# Substitutions in a nanobody against a putative cupin domain protein

The target was a putative cupin domain protein from *Paenarthrobacter aurescens*.

Target sequence: MCARHSPRDPTRSHDGSHDQKSLATCSPRCVAGCSPYDQERCHLVSRSPVVLNNLPGAPTLPPDEWKHERSVVDPKVLGIKIDSEDHPWMPSGYFDQKYLRLNMETGEWIIIVKIPPGKPVPYHKHHAPLFLWVFEGTLNYIEEQWSAGPGTLVYEPPGNTHTEVSDDGCTVLIWSSGPLEFLNEDLTPAVVRDPVMWKQEIEQFHAVNDLPMPTSPGYFW

Starting nanobody, numbered sequentially along the chain: QVQLVESGGGSVQAGGSLRLSCAASGTTDSIYQMGWFRQAPGKEREGVAALSITFLIKYYADSVKGRFTVSLDNAKNTVYLQMNSLKPEDTALYYCAAADDFDYEVLQPEAYDYWGQGTQVTVSA

Predicted complex (target, then binder):
Amino acid sequence: MCARHSPRDPTRSHDGSHDQKSLATCSPRCVAGCSPYDQERCHLVSRSPVVLNNLPGAPTLPPDEWKHERSVVDPKVLGIKIDSEDHPWMPSGYFDQKYLRLNMETGEWIIIVKIPPGKPVPYHKHHAPLFLWVFEGTLNYIEEQWSAGPGTLVYEPPGNTHTEVSDDGCTVLIWSSGPLEFLNEDLTPAVVRDPVMWKQEIEQFHAVNDLPMPTSPGYFW
Amino acid sequence: QVQLVESGGGSVQAGGSLRLSCAASGTTDSIYQMGWFRQAPGKEREGVAALSITFLIKYYADSVKGRFTVSLDNAKNTVYLQMNSLKPEDTALYYCAAADDFDYEVLQPEAYDYWGQGTQVTVSA
Repeated sequence: MCARHSPRDPTRSHDGSHDQKSLATCSPRCVAGCSPYDQERCHLVSRSPVVLNNLPGAPTLPPDEWKHERSVVDPKVLGIKIDSEDHPWMPSGYFDQKYLRLNMETGEWIIIVKIPPGKPVPYHKHHAPLFLWVFEGTLNYIEEQWSAGPGTLVYEPPGNTHTEVSDDGCTVLIWSSGPLEFLNEDLTPAVVRDPVMWKQEIEQFHAVNDLPMPTSPGYFW
Repeated sequence: QVQLVESGGGSVQAGGSLRLSCAASGTTDSIYQMGWFRQAPGKEREGVAALSITFLIKYYADSVKGRFTVSLDNAKNTVYLQMNSLKPEDTALYYCAAADDFDYEVLQPEAYDYWGQGTQVTVSA
């Protein structure tokens, strides 16, 4: 069924956990910091948050005040998938973007961006954490000393302000939960972009180009 | 086919103000960049101010920073140039320009595809 290939160095005995490879036989997932069977150092419950009640000076939590007796399960709350081929590329003059998901209630958004060679993304600030995954090509930030190739996750913390560029062009997936603030040369705000503004642009783009809106499930929650 | 029509030119004394308008019509949905240029007699056309339509980022020549402001009224497809504290050296024919692609040399005439016919600004000492 699955083709496997692993020319890994056999002298390296573990796979990704620096804390417990030889310890992996001892118990699932607990020996780097604690064991599920060692309640004096770490109190892990498989259904409950880790609480370090036994540390000196730590506050004592009431036994049941912050947990449910059982989880509420609603079988009508389903996952969704979005086929990116159902969503068009939209030009901006700087790069192309493909909007996948916009949550008008939470401000969360997910897009794919294709940055053409040698065209910087204008200077902008993120007001929430942003996660970026490089699918293709190499992403650089004028402000940073490193580059990101395919398979790299980039984290942009709140307040991160930068200019992306790619010498050869790149394609990236971006997820964030806050607005983008584009800046003038004197650092005054030029525009703030968020799901509300993008909804208007998406609707206008589809109307001008006579393109049906995607409906399974489409852009908006 | 984008058409650009400037208005608002005129004569004013030094220290005065004028507001230029540039109304765009035609297939304007693909315009990503607009700019203001000026040409004094015997001089090359020079960039004054520019605006990214997508991100509303404003650019200014050093000679006008702090005195001139570019802005967009998207509902009317109109770009404005507010010119304050005018000087005699601001005397020129002022042109509006537009491009259907963004070029980072925003104050260079070569970055623009469409041009208006110009409006005269005269600043007397």

All structures and binding effects came from computation, and none was measured.

## F55P and Y59K

Given F55P and Y59K in CDR2, predicted binding dropped sharply. Binder F55 had rested against target Y94, F95, P122, F182 and R193, whereas binder Y59 had only grazed target E185. The variant could not be placed reliably. Losing a ring from this largely aromatic patch, with proline also constraining the loop, seemed the likelier cause. The starting design remained the template.

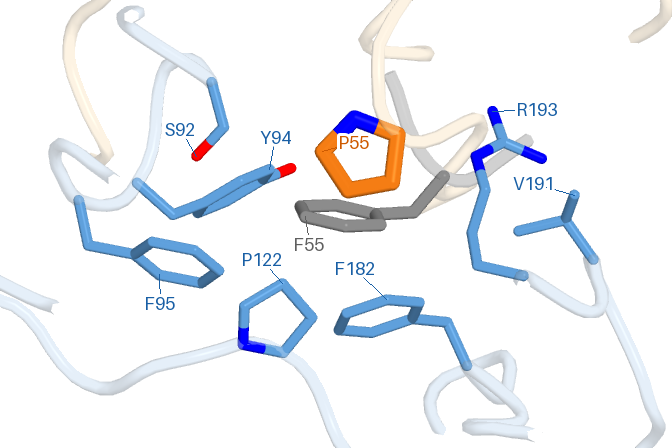
Binder F55P near target Y94, F95, P122 and F182, with the old side chain gray, the new one orange and target residues blue. Dashes in these pictures mark polar contacts in a single prediction; a bond that most other predictions lack is treated as absent in the text.

## L56I and Y104R

For L56I in CDR2 and Y104R in CDR3, the predicted consequence was much worse binding. Binder L56 had touched target V191, while binder Y104 had lain against target Y94, K119 and P120 and hydrogen-bonded to the P120 backbone. No dependable complex emerged, although arginine might have been repelled by target K119. Neither substitution was kept.

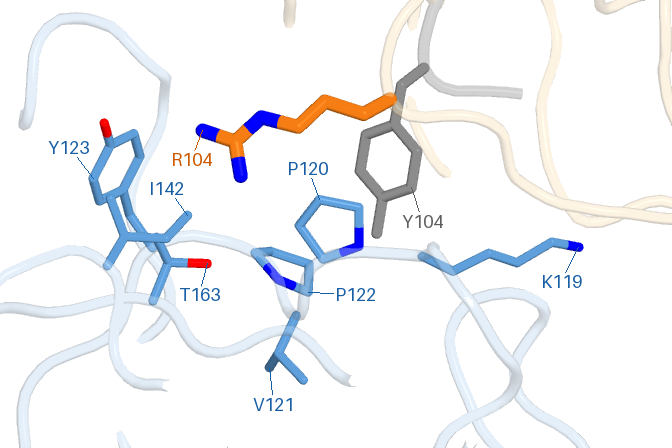
Binder Y104R beside target K119, P120, V121 and P122.

## T54D and Y104Q

Adding T54D and Y104Q was expected to make binding weaker. In CDR2, binder D54 retained the backbone hydrogen bond to target R193 but lost threonine's packing against target S92 and Y94 and its hydrogen bond to the S92 backbone. Binder Q104 still touched target P120, but left Y94 and K119 and bonded to the G118 backbone instead. Both positions thus gave up target Y94, a plausible source of the decline. The template was unchanged.

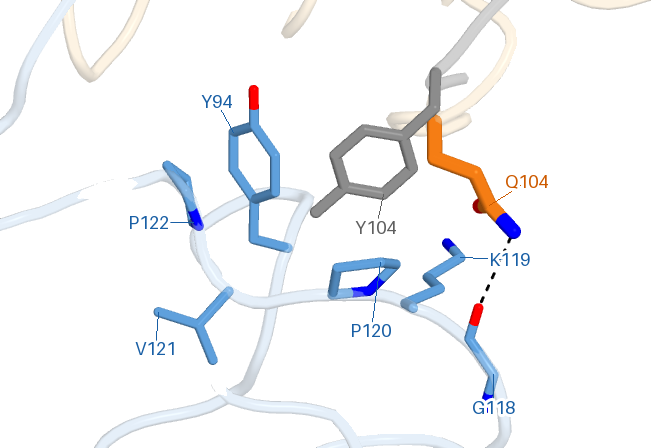
Binder Y104Q with target Y94, G118, K119 and P120.

## Y32T and Y59I

Modelled binding, given Y32T and Y59I, fell steeply. In CDR1, binder Y32 had covered target loop residues P91, S92 and G93, a surface that threonine was probably too small to span. The variant's position was uncertain, however, and a contribution from Y59I could not be excluded. The pair was discarded.

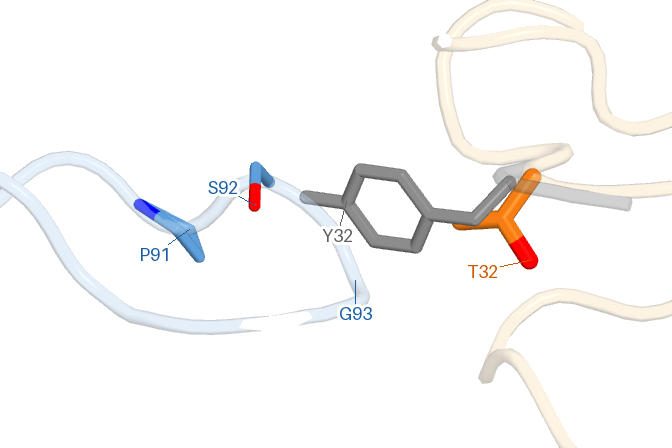
Binder Y32T at target P91, S92 and G93.

## D29Y and D101Q

With D29Y in CDR1 and D101Q in CDR3, the computed result was improved binding. Binder Y29, like the aspartate before it, contacted V208 on a target helix, and its ring presumably suited that nonpolar side chain better than a charge did. Binder Q101 lost the salt bridge to target K119 and merely brushed target G93. Their separate effects were unresolved, and both entered the template.

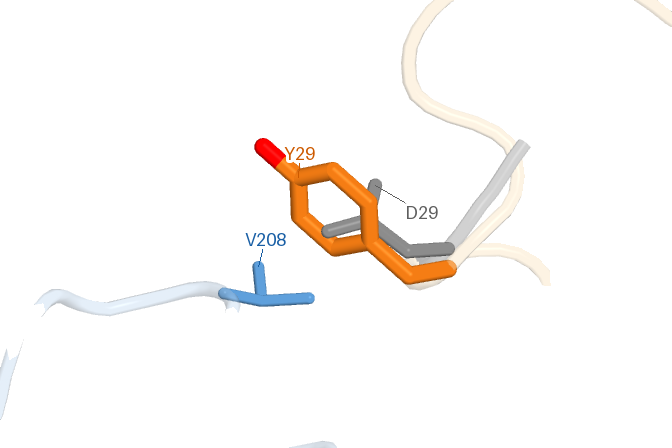
Binder D29Y beside target V208.

## I57L and Q101D

Introducing I57L and Q101D was predicted to make binding tighter. In CDR2, binder L57 kept isoleucine's contacts with target P122, F182 and A190 and also reached L183, perhaps because leucine branches farther from the backbone. The return of binder D101 restored the salt bridge to target K119. Either could have supplied the gain, and the new template differed from the start by D29Y and I57L.

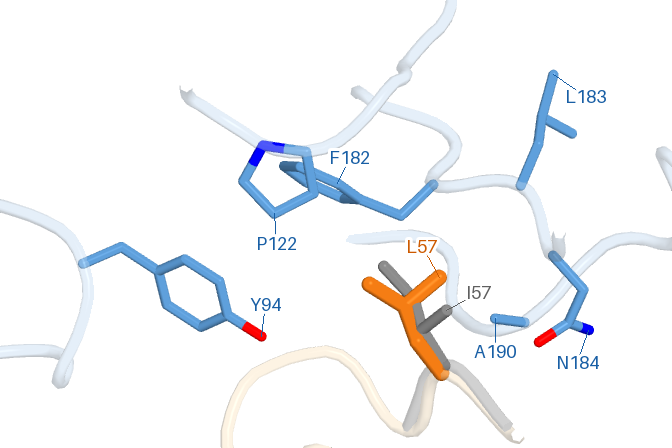
Binder I57L among target P122, F182, L183 and A190.

## Y32A and L57F

Predicted binding dropped far below the template's with Y32A and L57F, and no trustworthy arrangement of the complex was found. Alanine removed the ring that had covered target P91, S92 and G93, while phenylalanine may have crowded the space beside target F182 and L183. The template stood.

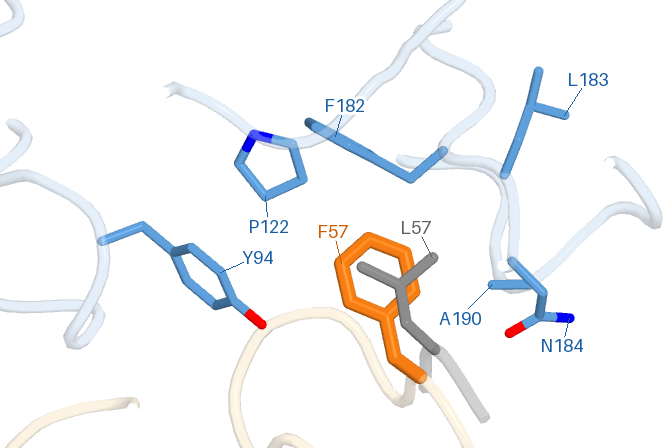
Binder L57F near target P122, F182, L183 and A190.

## Y29F and S52I

The predicted consequence of Y29F and S52I was a large loss of binding. Binder F29 did not maintain tyrosine's contact with target V208. In CDR2, binder I52 replaced serine's hydrogen bond to target Y94 with packing, and binder T54 lost its own contact with that ring. This suggested that isoleucine disturbed a site suited to a small polar group. Neither substitution was retained.

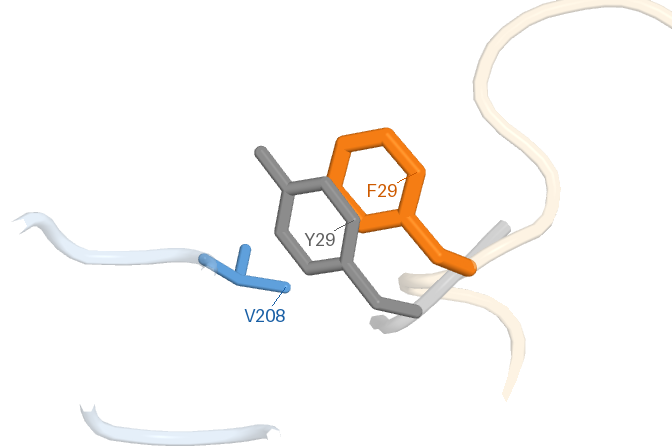
Binder Y29F and target V208.

## Y29F and L57F

Combining Y29F with L57F was expected to make binding much weaker. Binder Y29 had met target V208, and binder L57 had fitted against target P122, F182, L183 and A190, but their replacements could not be located with confidence. Each substitution had now appeared in two unfavorable pairs, though never alone. The template was kept.

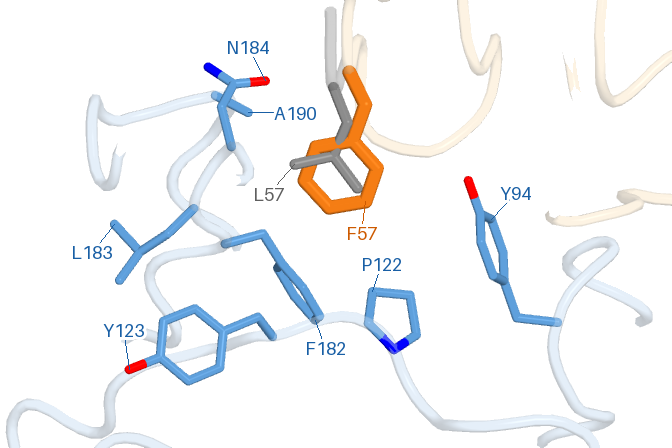
Binder L57F with target Y94, P122, F182 and L183.

## Y32L and F102R

Given Y32L and F102R, computed binding fell sharply. Binder L32 still touched target P91, S92 and G93. In CDR3, binder F102 had contacted target G93 and Y94, with backbone hydrogen bonds to G93 and K119. Arginine lost those bonds and Y94, reached target F95 and P116, and formed a salt bridge with target D96, but lay against the likewise positive K119.

The binder's CDR2 contacts also shifted. Its hydrogen bond to target Y94 passed from S52 to Y59, its T54 left that ring, and its F55 exchanged target P122 for S92. Repulsion and rearrangement apparently outweighed the new contacts, and the pair was dropped.

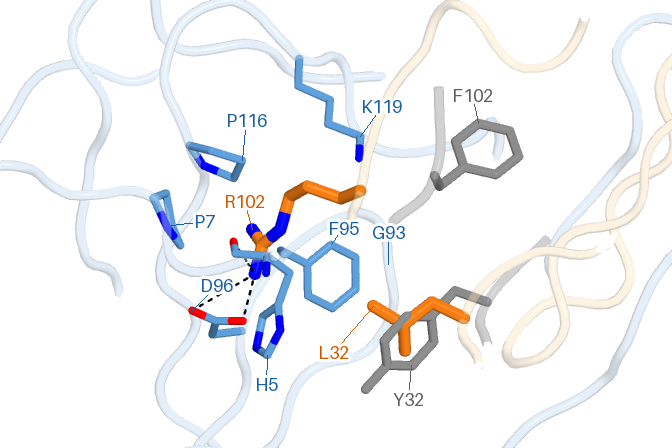
Binder F102R and Y32L, with target G93, F95, D96, P116 and K119.

## Y32F and L107F

For Y32F and L107F, the modelled effect was better binding. Binder F32 covered target P91, S92 and G93 as tyrosine had, suggesting that the hydroxyl was dispensable. Binder position 107, in CDR3, made no persistent target contact before or after. The contacts did not explain the gain, but both substitutions joined the template.

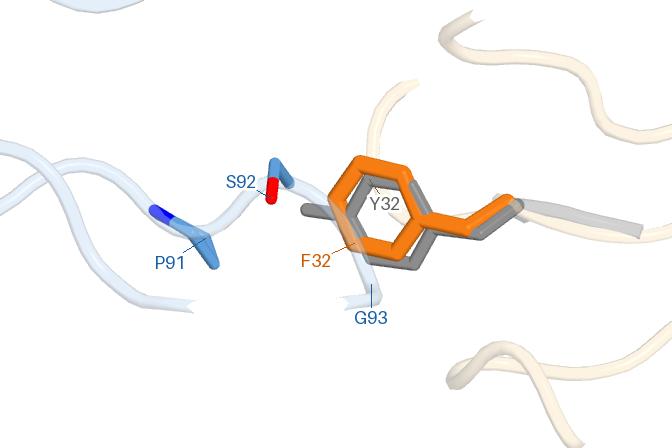
Binder Y32F against target P91, S92 and G93.

## L56F and Y104T

Adding L56F and Y104T was predicted to weaken binding greatly. Binder F56 reached only target V191, as leucine had. Binder T104 still touched target P120 but lost the hydrogen bond to its backbone and the contact with target Y94, probably because threonine was too short. New packing between binder S52 and target Y94 evidently did not compensate, and the template stayed as it was.

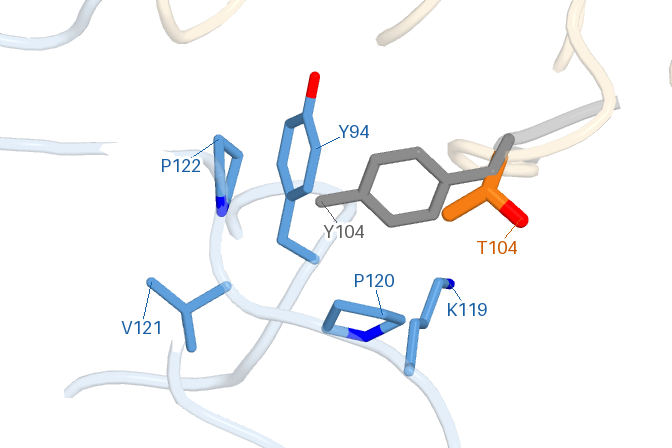
Binder Y104T near target Y94, K119 and P120.

## F55L and L57Y

Predicted binding, given F55L and L57Y, declined steeply, and the complex had no reliable geometry. Binder F55 and L57 had shared target P122 and F182. Shrinking one while enlarging the other may have spoiled their joint fit to this hydrophobic surface. Neither substitution was carried forward.

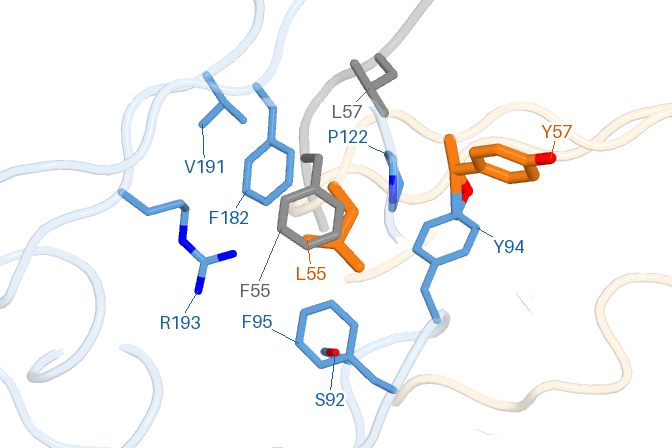
Binder F55L and L57Y, with target Y94, F95, P122, F182 and R193.

## F32S and Y59W

The computed outcome of F32S and Y59W was far worse binding. Binder S32 lost target P91 and only skimmed S92 and G93, while binder W59 rested on target E185 as the template's tyrosine had. Binder D101 also lost its salt bridge to target K119, and binder F102 its packing against target G93, so the ring at position 32 may have helped support CDR3. The template was retained.

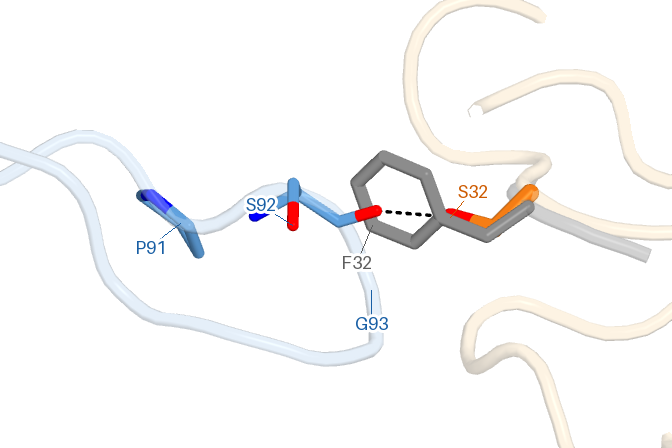
Binder F32S beside target P91, S92 and G93.

## D29Y, Y32F, I57L and L107F together

The best design carried these four substitutions and was predicted to bind far better than the start, with a confidently modelled interface.

Final sequence: QVQLVESGGGSVQAGGSLRLSCAASGTTYSIFQMGWFRQAPGKEREGVAALSITFLLKYYADSVKGRFTVSLDNAKNTVYLQMNSLKPEDTALYYCAAADDFDYEVFQPEAYDYWGQGTQVTVSA

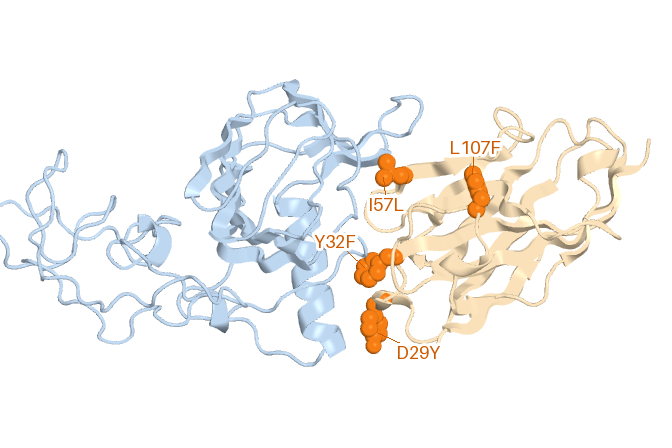
The whole final complex, with the target pale blue, the binder pale orange and the side chains from D29Y, Y32F, I57L and L107F as orange spheres.

Because substitutions came in pairs, preferences at single positions remained inferences. The predictions favored aromatic binder residues around the target's P91–F95 loop: phenylalanine at 32, 55 and 102, and tyrosine at 104, which also bonded to the target P120 backbone. Small hydroxyl-bearing residues at binder 52 and 54 supplied hydrogen bonds to the P91–F95 loop. Leucines at binder 56 and 57 suited the target strands, binder Y29 suited target V208, and binder D101 paired with target K119, although one improved design lacked that bridge.

The predictions disfavored designs that removed the binder's rings at 32, 55, 102 or 104, added bulk at 52, placed rings at 56 or 57, or carried aspartate at 54 or phenylalanine at 29. They also argued against positive charge near target K119.